# Fitting a nanobody to a phage minor tail protein

The target is a minor tail protein, or possibly one domain of it, from an unclassified Caudoviricetes phage. The binding site spans several strands and their neighbouring loops.

Target sequence: MRKRAGMRIAADMMNDNSIDEQTSSGLQLEDDFSFLSFRGEKVNGVTSLSITLEYVGSGITATAEGNIGDAIVGFLPEGWWPPEQITSYFGKSDDSDGSFTVQTTGRILLKTMNNNAVLDSGQLVFLAVMWISENN

Starting nanobody: QVQLQESGGGLVQAGGSLRLSCAASGSINSIKYAGWYRQAPGKQRELVAHSKRSGSTIYADSVKGRFTISRDNAKNTVYLQMNSLKPEDTAVYYCNALILLRSGLSEDYWGQGTQVTVSS

Co-folded model of the target and the binder:
Amino acid sequence: MRKRAGMRIAADMMNDNSIDEQTSSGLQLEDDFSFLSFRGEKVNGVTSLSITLEYVGSGITATAEGNIGDAIVGFLPEGWWPPEQITSYFGKSDDSDGSFTVQTTGRILLKTMNNNAVLDSGQLVFLAVMWISENN
Amino acid sequence: QVQLQESGGGLVQAGGSLRLSCAASGSINSIKYAGWYRQAPGKQRELVAHSKRSGSTIYADSVKGRFTISRDNAKNTVYLQMNSLKPEDTAVYYCNALILLRSGLSEDYWGQGTQVTVSS
């Protein structure tokens, strides 16, 4: 057995190209959100996104039921839209969190927060989501 | 309560122009942001133009330089001027807006859509 030959073959097979596409640009934001970071990756049919923003608006207060009146955060760049609407959870730089959606149009909307929670100017919002990429 | 109503769609020859209007009615204090979307048969709905809260704009690459979003806040109306129309622009066009209600809550609304058909 040629140890070097076998190990190289196994290493080459294990070192398959796992990242098909990536981006850190093209996110377009509504005025109440300021850009901090954005990373998108496509790996073996899975799209994943990680977004960190600063809220710079005048404040959002959730109702006692957690409703915040739905508003656009921004738009994902073309090529990075989900095949179906996806709902996930976002973190805030304080102890509370909420839910958001990404629509097939690339729209990102905050939907809810903890009951009576407040999103104040200067707080960070952490969005993460992934999906299976569409195969036509 | 709040309704968005599109108008101005129709049949037009390639190279022509149309102006779409979207009138918001009901117990409205103001429009916060607004936009236009379109959906062709068998395709996903896509952004055409978005007017941010500040009034600056986002356009889809396929319409930049040809389409212009504007609004008249006094009339609670959003417009889409579409020039140099191509057959690829054929779709149902939907108005979208975030409306500040007189109750003080802001909510996101959609119109029912208006057909635009561009013949070659």

On the target, an acidic loop carries Glu30, Asp31 and Asp32, another loop runs from Ile68 to Asp70, and the strands present Ala71, Ile72, Phe75 and Arg107. Numbering is sequential along each chain, with no antibody scheme.

Each mutant is built on and compared with the best design so far, called the parent. All structures and binding effects here are computed rather than measured, and may be mistaken.

## CDR3 and CDR2

Is the R102D, G104D mutant a better binder than the parent? No, it is predicted to be poorer. Neither original CDR3 residue has a steady target contact, and the mutant cannot be placed reliably, so contacts offer no explanation. Added negative charge may be unwelcome near an acidic site.

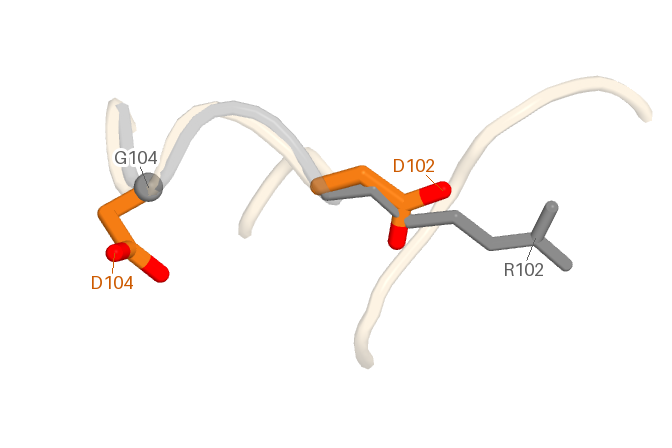
R102D and G104D overlaid on the parent's pose, with old side chains gray and new ones orange; target residues, otherwise blue, are too distant to appear. Throughout, dashed lines are the polar contacts of just the one model drawn; the text counts only contacts that most of the models share.

Where does H50I with D108Q land relative to the parent? Far below it in predicted binding. The parent's His50 hydrogen-bonds to target Glu30 and rests against target Phe75, while its Asp108 forms a salt bridge with target Arg107. The mutant's pose is uncertain, but isoleucine cannot supply that hydrogen bond, nor glutamine that charge.

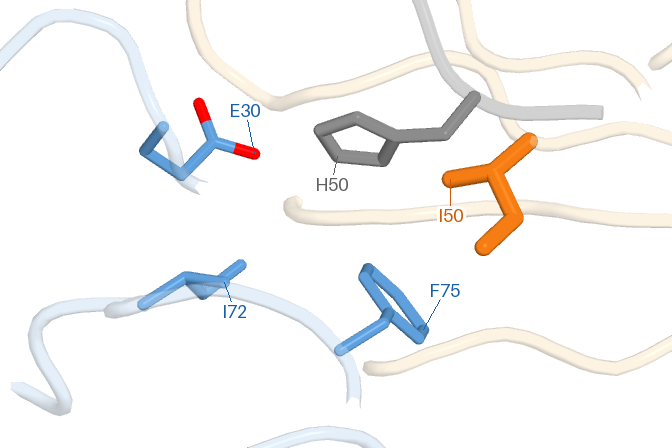
H50I with target Glu30, Ile72 and Phe75.

Do L98Y and D108N weaken the interaction? Yes, the modelled interaction is weaker. The parent's Leu98 only grazes target Gly69 and Asp70, and no dependable pose shows what tyrosine does there. Asparagine keeps the shape of binder Asp108 without its charge, so losing the salt bridge is a plausible cost.

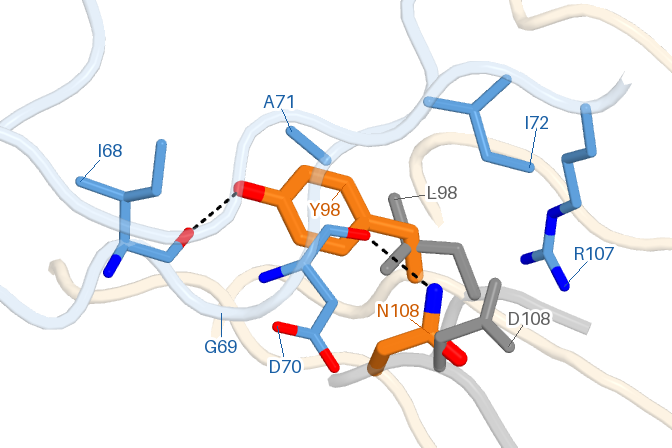
L98Y and D108N with target Ile68 through Ile72 and Arg107.

Do R53K and S54D make a better binder? No, the prediction is far poorer, with no settled pose. In the parent's CDR2, Arg53 pairs with target Asp32, and Ser54 hydrogen-bonds to target Asp31. Lysine keeps the charge with less reach, while the new aspartate might be repelled by the acidic loop.

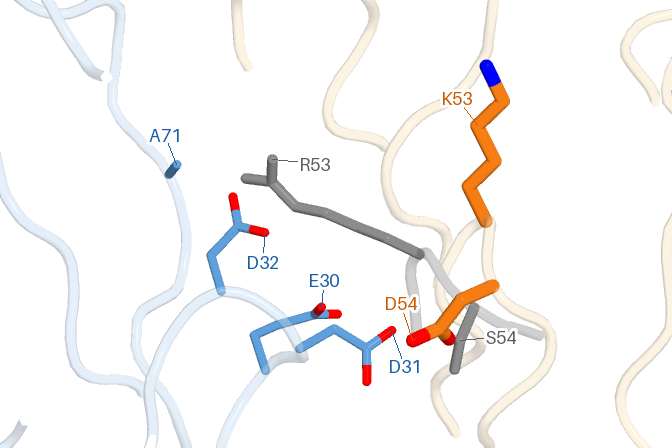
R53K and S54D overlaid on the parent's pose, near target Glu30, Asp31 and Asp32.

## CDR3 beside the target's Gly69 loop

Where does the L98R, S106E mutant land? Far above the parent in predicted binding. Where leucine made only glancing contact, binder Arg98 hydrogen-bonds to the backbone of target Gly69 and Asp70 and lies against target Ala71. Arginine's length and hydrogen-bond donors suit exposed backbone carbonyls. Binder position 106 just brushes target Gly69 before and after, so the contacts point to arginine, though the edits are not tested separately. This mutant becomes the parent.

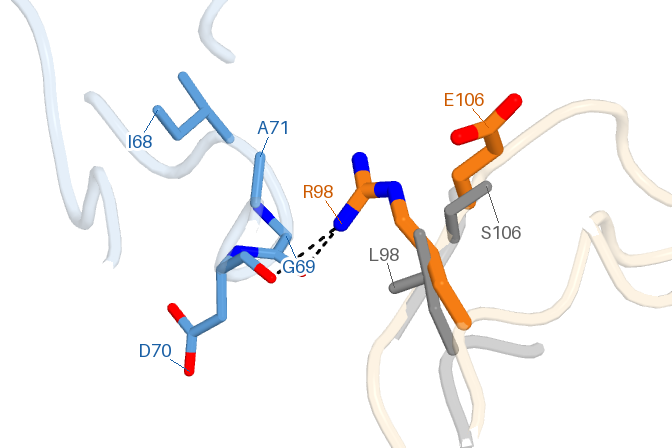
L98R and S106E with target Ile68, Gly69, Asp70 and Ala71.

Do R98L and E106H weaken the interaction? Yes, predicted binding falls sharply, and the pose becomes uncertain. Leucine's side chain cannot make arginine's hydrogen bonds to the target backbone. That fits a role for binder Arg98, although the histidine could also contribute.

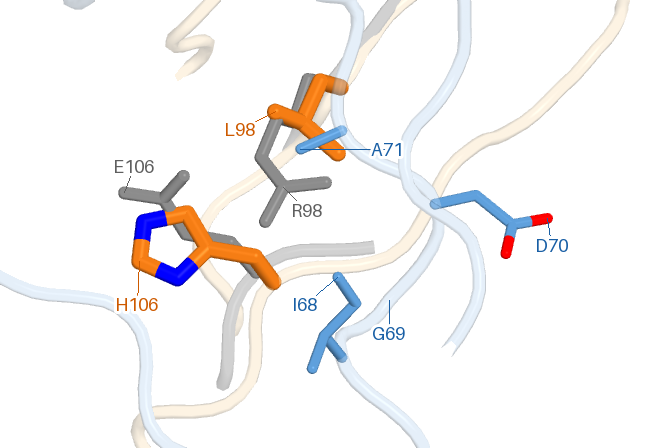
R98L and E106H overlaid on the parent's pose, near target Ile68 through Ala71.

## CDR1 and CDR2 along the acidic loop

Is the R53W, S54H mutant a better binder? No, it is expected to be much poorer, and it has no reliable placement. Tryptophan cannot replace the salt bridge from binder Arg53 to target Asp32. Histidine may also be too bulky where the small Ser54 of the binder meets target Asp31.

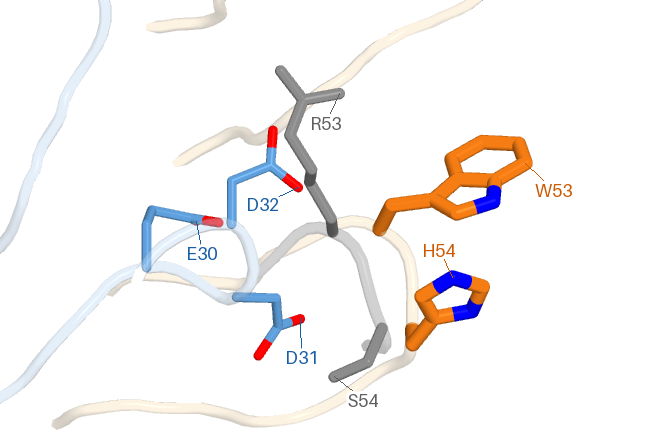
R53W and S54H overlaid on the parent's pose, near target Glu30, Asp31 and Asp32.

How does H50Y with S56N compare with the parent? Its computed binding is far worse. Binder Tyr50 keeps the hydrogen bond to target Glu30 and adds packing against target Ile72, while Asn56 loses serine's faint contact with target Asp31. Elsewhere, binder Tyr33 loses its packing against target Glu30 and its hydrogen bond to the target's Ile72 backbone, and binder Arg98 leaves target Ala71. The larger ring may be crowding its neighbours.

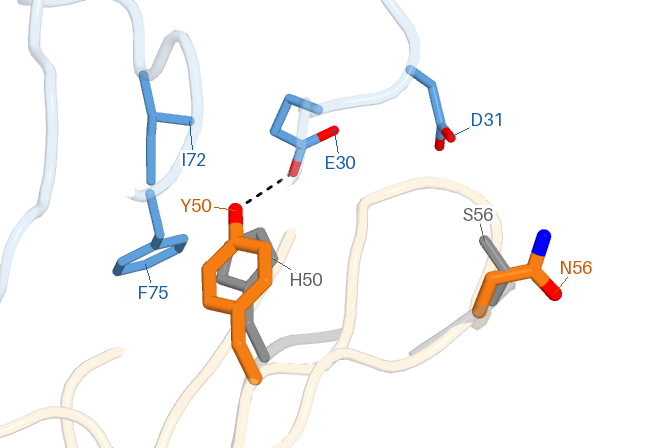
H50Y and S56N with target Glu30, Asp31, Ile72 and Phe75.

Do Y33H and I58S weaken the interaction? Yes, greatly, according to the prediction. In the parent, Tyr33 of CDR1 sits against target Glu30 and Ile72, and Ile58 of CDR2 against target Gln28 and Phe75. No clear pose emerges, but the smaller, polar replacements probably cover these surfaces less well.

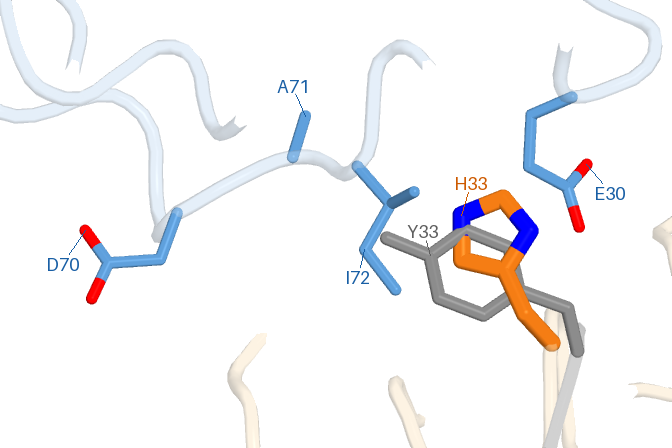
Y33H overlaid on the parent's pose, near target Glu30, Asp70, Ala71 and Ile72.

Do H50R and K52Y improve the binder? No, predicted binding is far poorer, and the pose is unresolved. The parent's Lys52 hydrogen-bonds to the backbone of target Leu29 and lies along target Glu30 and Asp31. Tyrosine removes a positive charge there, and arginine may not fit the space that binder His50 occupies.

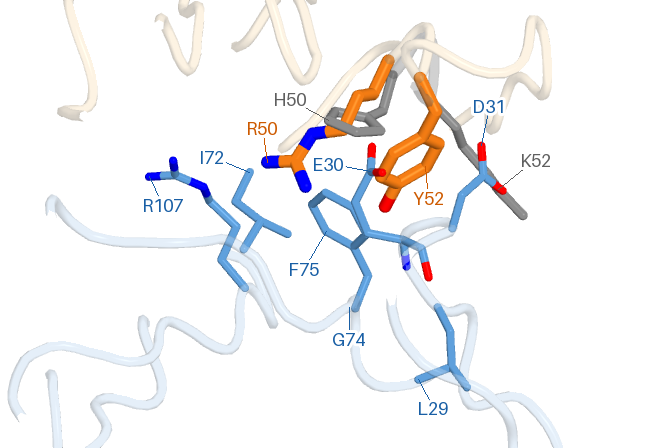
H50R and K52Y overlaid on the parent's pose, with target residues including Leu29, Glu30, Asp31 and Phe75.

## The middle and flanks of CDR3, with CDR2

Where does L100R with R102D land? Above the parent in predicted binding. Neither position has a steady target contact before or after. Elsewhere, binder Arg98 loses its hydrogen bond to the backbone of target Asp70, and binder Asp108 comes close to that same acidic residue. These changes do not explain the gain. Both edits carry forward into the new parent.

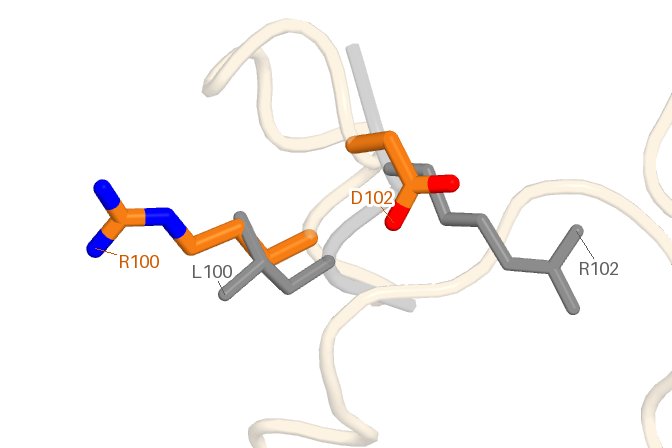
L100R and R102D, with no target residue close enough to be drawn.

Do K52R and D108T weaken the interaction? Yes, the modelled binding is weaker, and the pose changes. Binder Arg52 forms salt bridges with target Asp31 and Asp32, and hydrogen-bonds to the target backbone at Val56 instead of Leu29. Binder Thr108 merely skims target Phe35, giving up the salt bridge to target Arg107 and a backbone hydrogen bond with target Gly69. The new charge pairs apparently do not repay those losses.

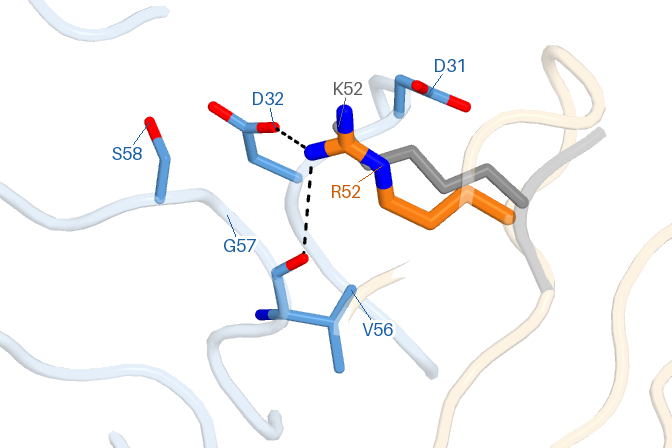
K52R with the parent overlaid on the mutant's pose, near target Asp31, Asp32 and Val56.

Is the S51Y, N96D mutant a better binder? No, it is predicted to be poorer. Binder position 51 hardly meets target Glu30 with either side chain. Binder Asp96 turns a hydrogen bond with target Arg107 into a salt bridge, while binder Asp108 loses both its packing and its like-charge contact with target Asp70. These contacts leave the cause unclear.

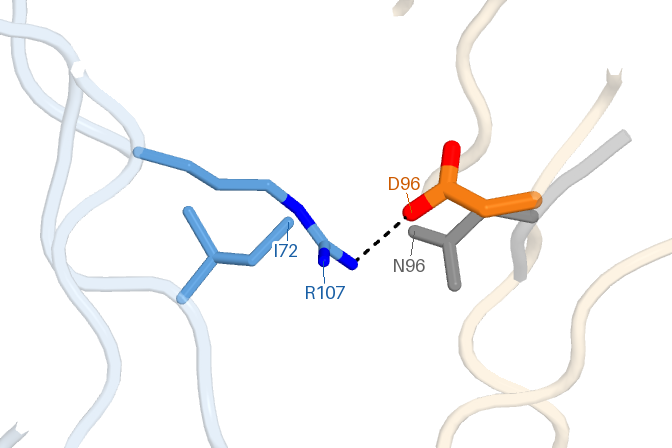
N96D with target Ile72 and Arg107.

## Across the three CDRs

Where does Y33F with R98F stand against the parent? Far below it in the prediction, with no trustworthy pose. Binder Tyr33 hydrogen-bonds to the target backbone at Ile72, and binder Arg98 now does so at Ile68 and Gly69. Phenylalanine has no polar side-chain group, which suggests that packing alone is not enough at one or both positions.

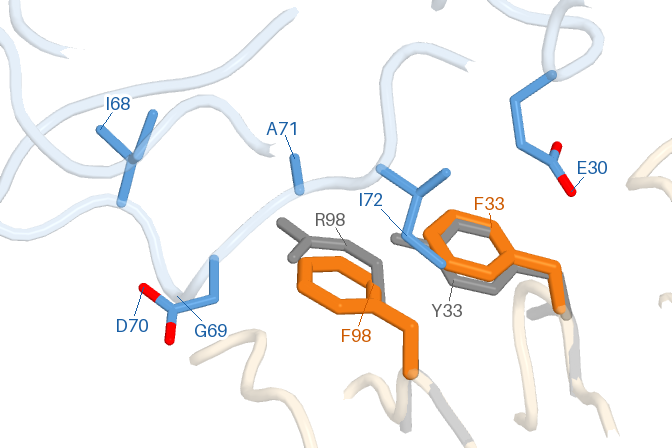
Y33F and R98F overlaid on the parent's pose, near target Glu30 and Ile68 through Ile72.

Do R53M and I58M weaken the interaction? Yes, computed binding is much weaker. Binder Met58 still meets target Gln28 and Phe75. Binder Met53 retains the backbone hydrogen bonds to target Glu30 and Asp31, but loses packing against Asp31 and the salt bridge with Asp32. The missing charge is a likely cause, though it is not isolated.

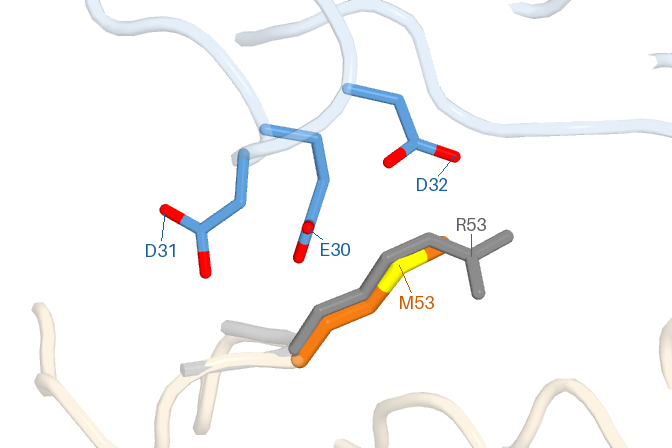
R53M with target Glu30, Asp31 and Asp32.

Do E106T and D108Y give a better binder? No, a far poorer one is predicted, and its placement is unclear. The parent's Glu106 only brushes target Ile68 and Gly69, whereas its Asp108 rests against target Asp70 and pairs with target Arg107. A bulky, neutral tyrosine probably disrupts that arrangement.

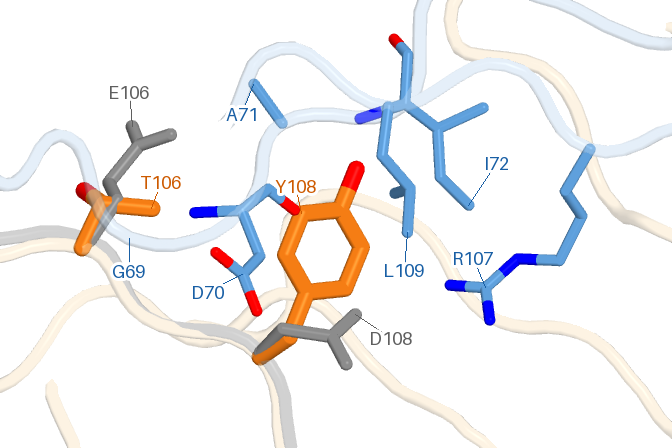
E106T and D108Y overlaid on the parent's pose, with target residues including Gly69, Asp70 and Arg107.

## The whole interface

The best design carries L98R, L100R, R102D and S106E. It is predicted to bind far better than the starting nanobody, with a confidently modelled interface.

Final sequence: QVQLQESGGGLVQAGGSLRLSCAASGSINSIKYAGWYRQAPGKQRELVAHSKRSGSTIYADSVKGRFTISRDNAKNTVYLQMNSLKPEDTAVYYCNARIRLDSGLEEDYWGQGTQVTVSS

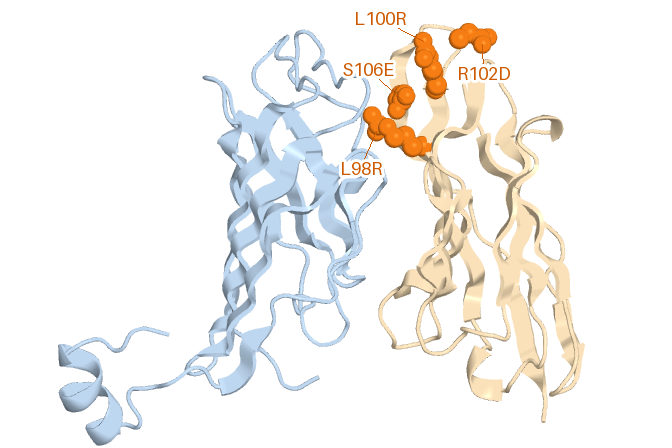
The final complex, with the target pale blue, the binder pale orange and side chains that differ from the start as orange spheres.

At the target's acidic loop, the predictions favor positive and hydrogen-bonding side chains: binder His50, Lys52, Arg53 and a small Ser54. They also favor binder Tyr33 and Arg98, which combine packing with hydrogen bonds to the target backbone, and an acidic Asp108 opposite target Arg107. Binder Leu47 and Ile58 provide hydrophobic cover for target Phe75. Framework residues Tyr37, Gln44, Arg45 and Trp110 extend the binder's footprint, though they, like Leu47, are never varied.

Because edits come in pairs, these individual preferences remain inferences. The predictions argue against adding acid or bulky rings opposite the acidic loop, neutralizing binder positions 53 or 108, and stripping the polar groups from positions 33 and 98. A new salt bridge or packing contact does not ensure better predicted binding, especially when existing contacts are lost along the way.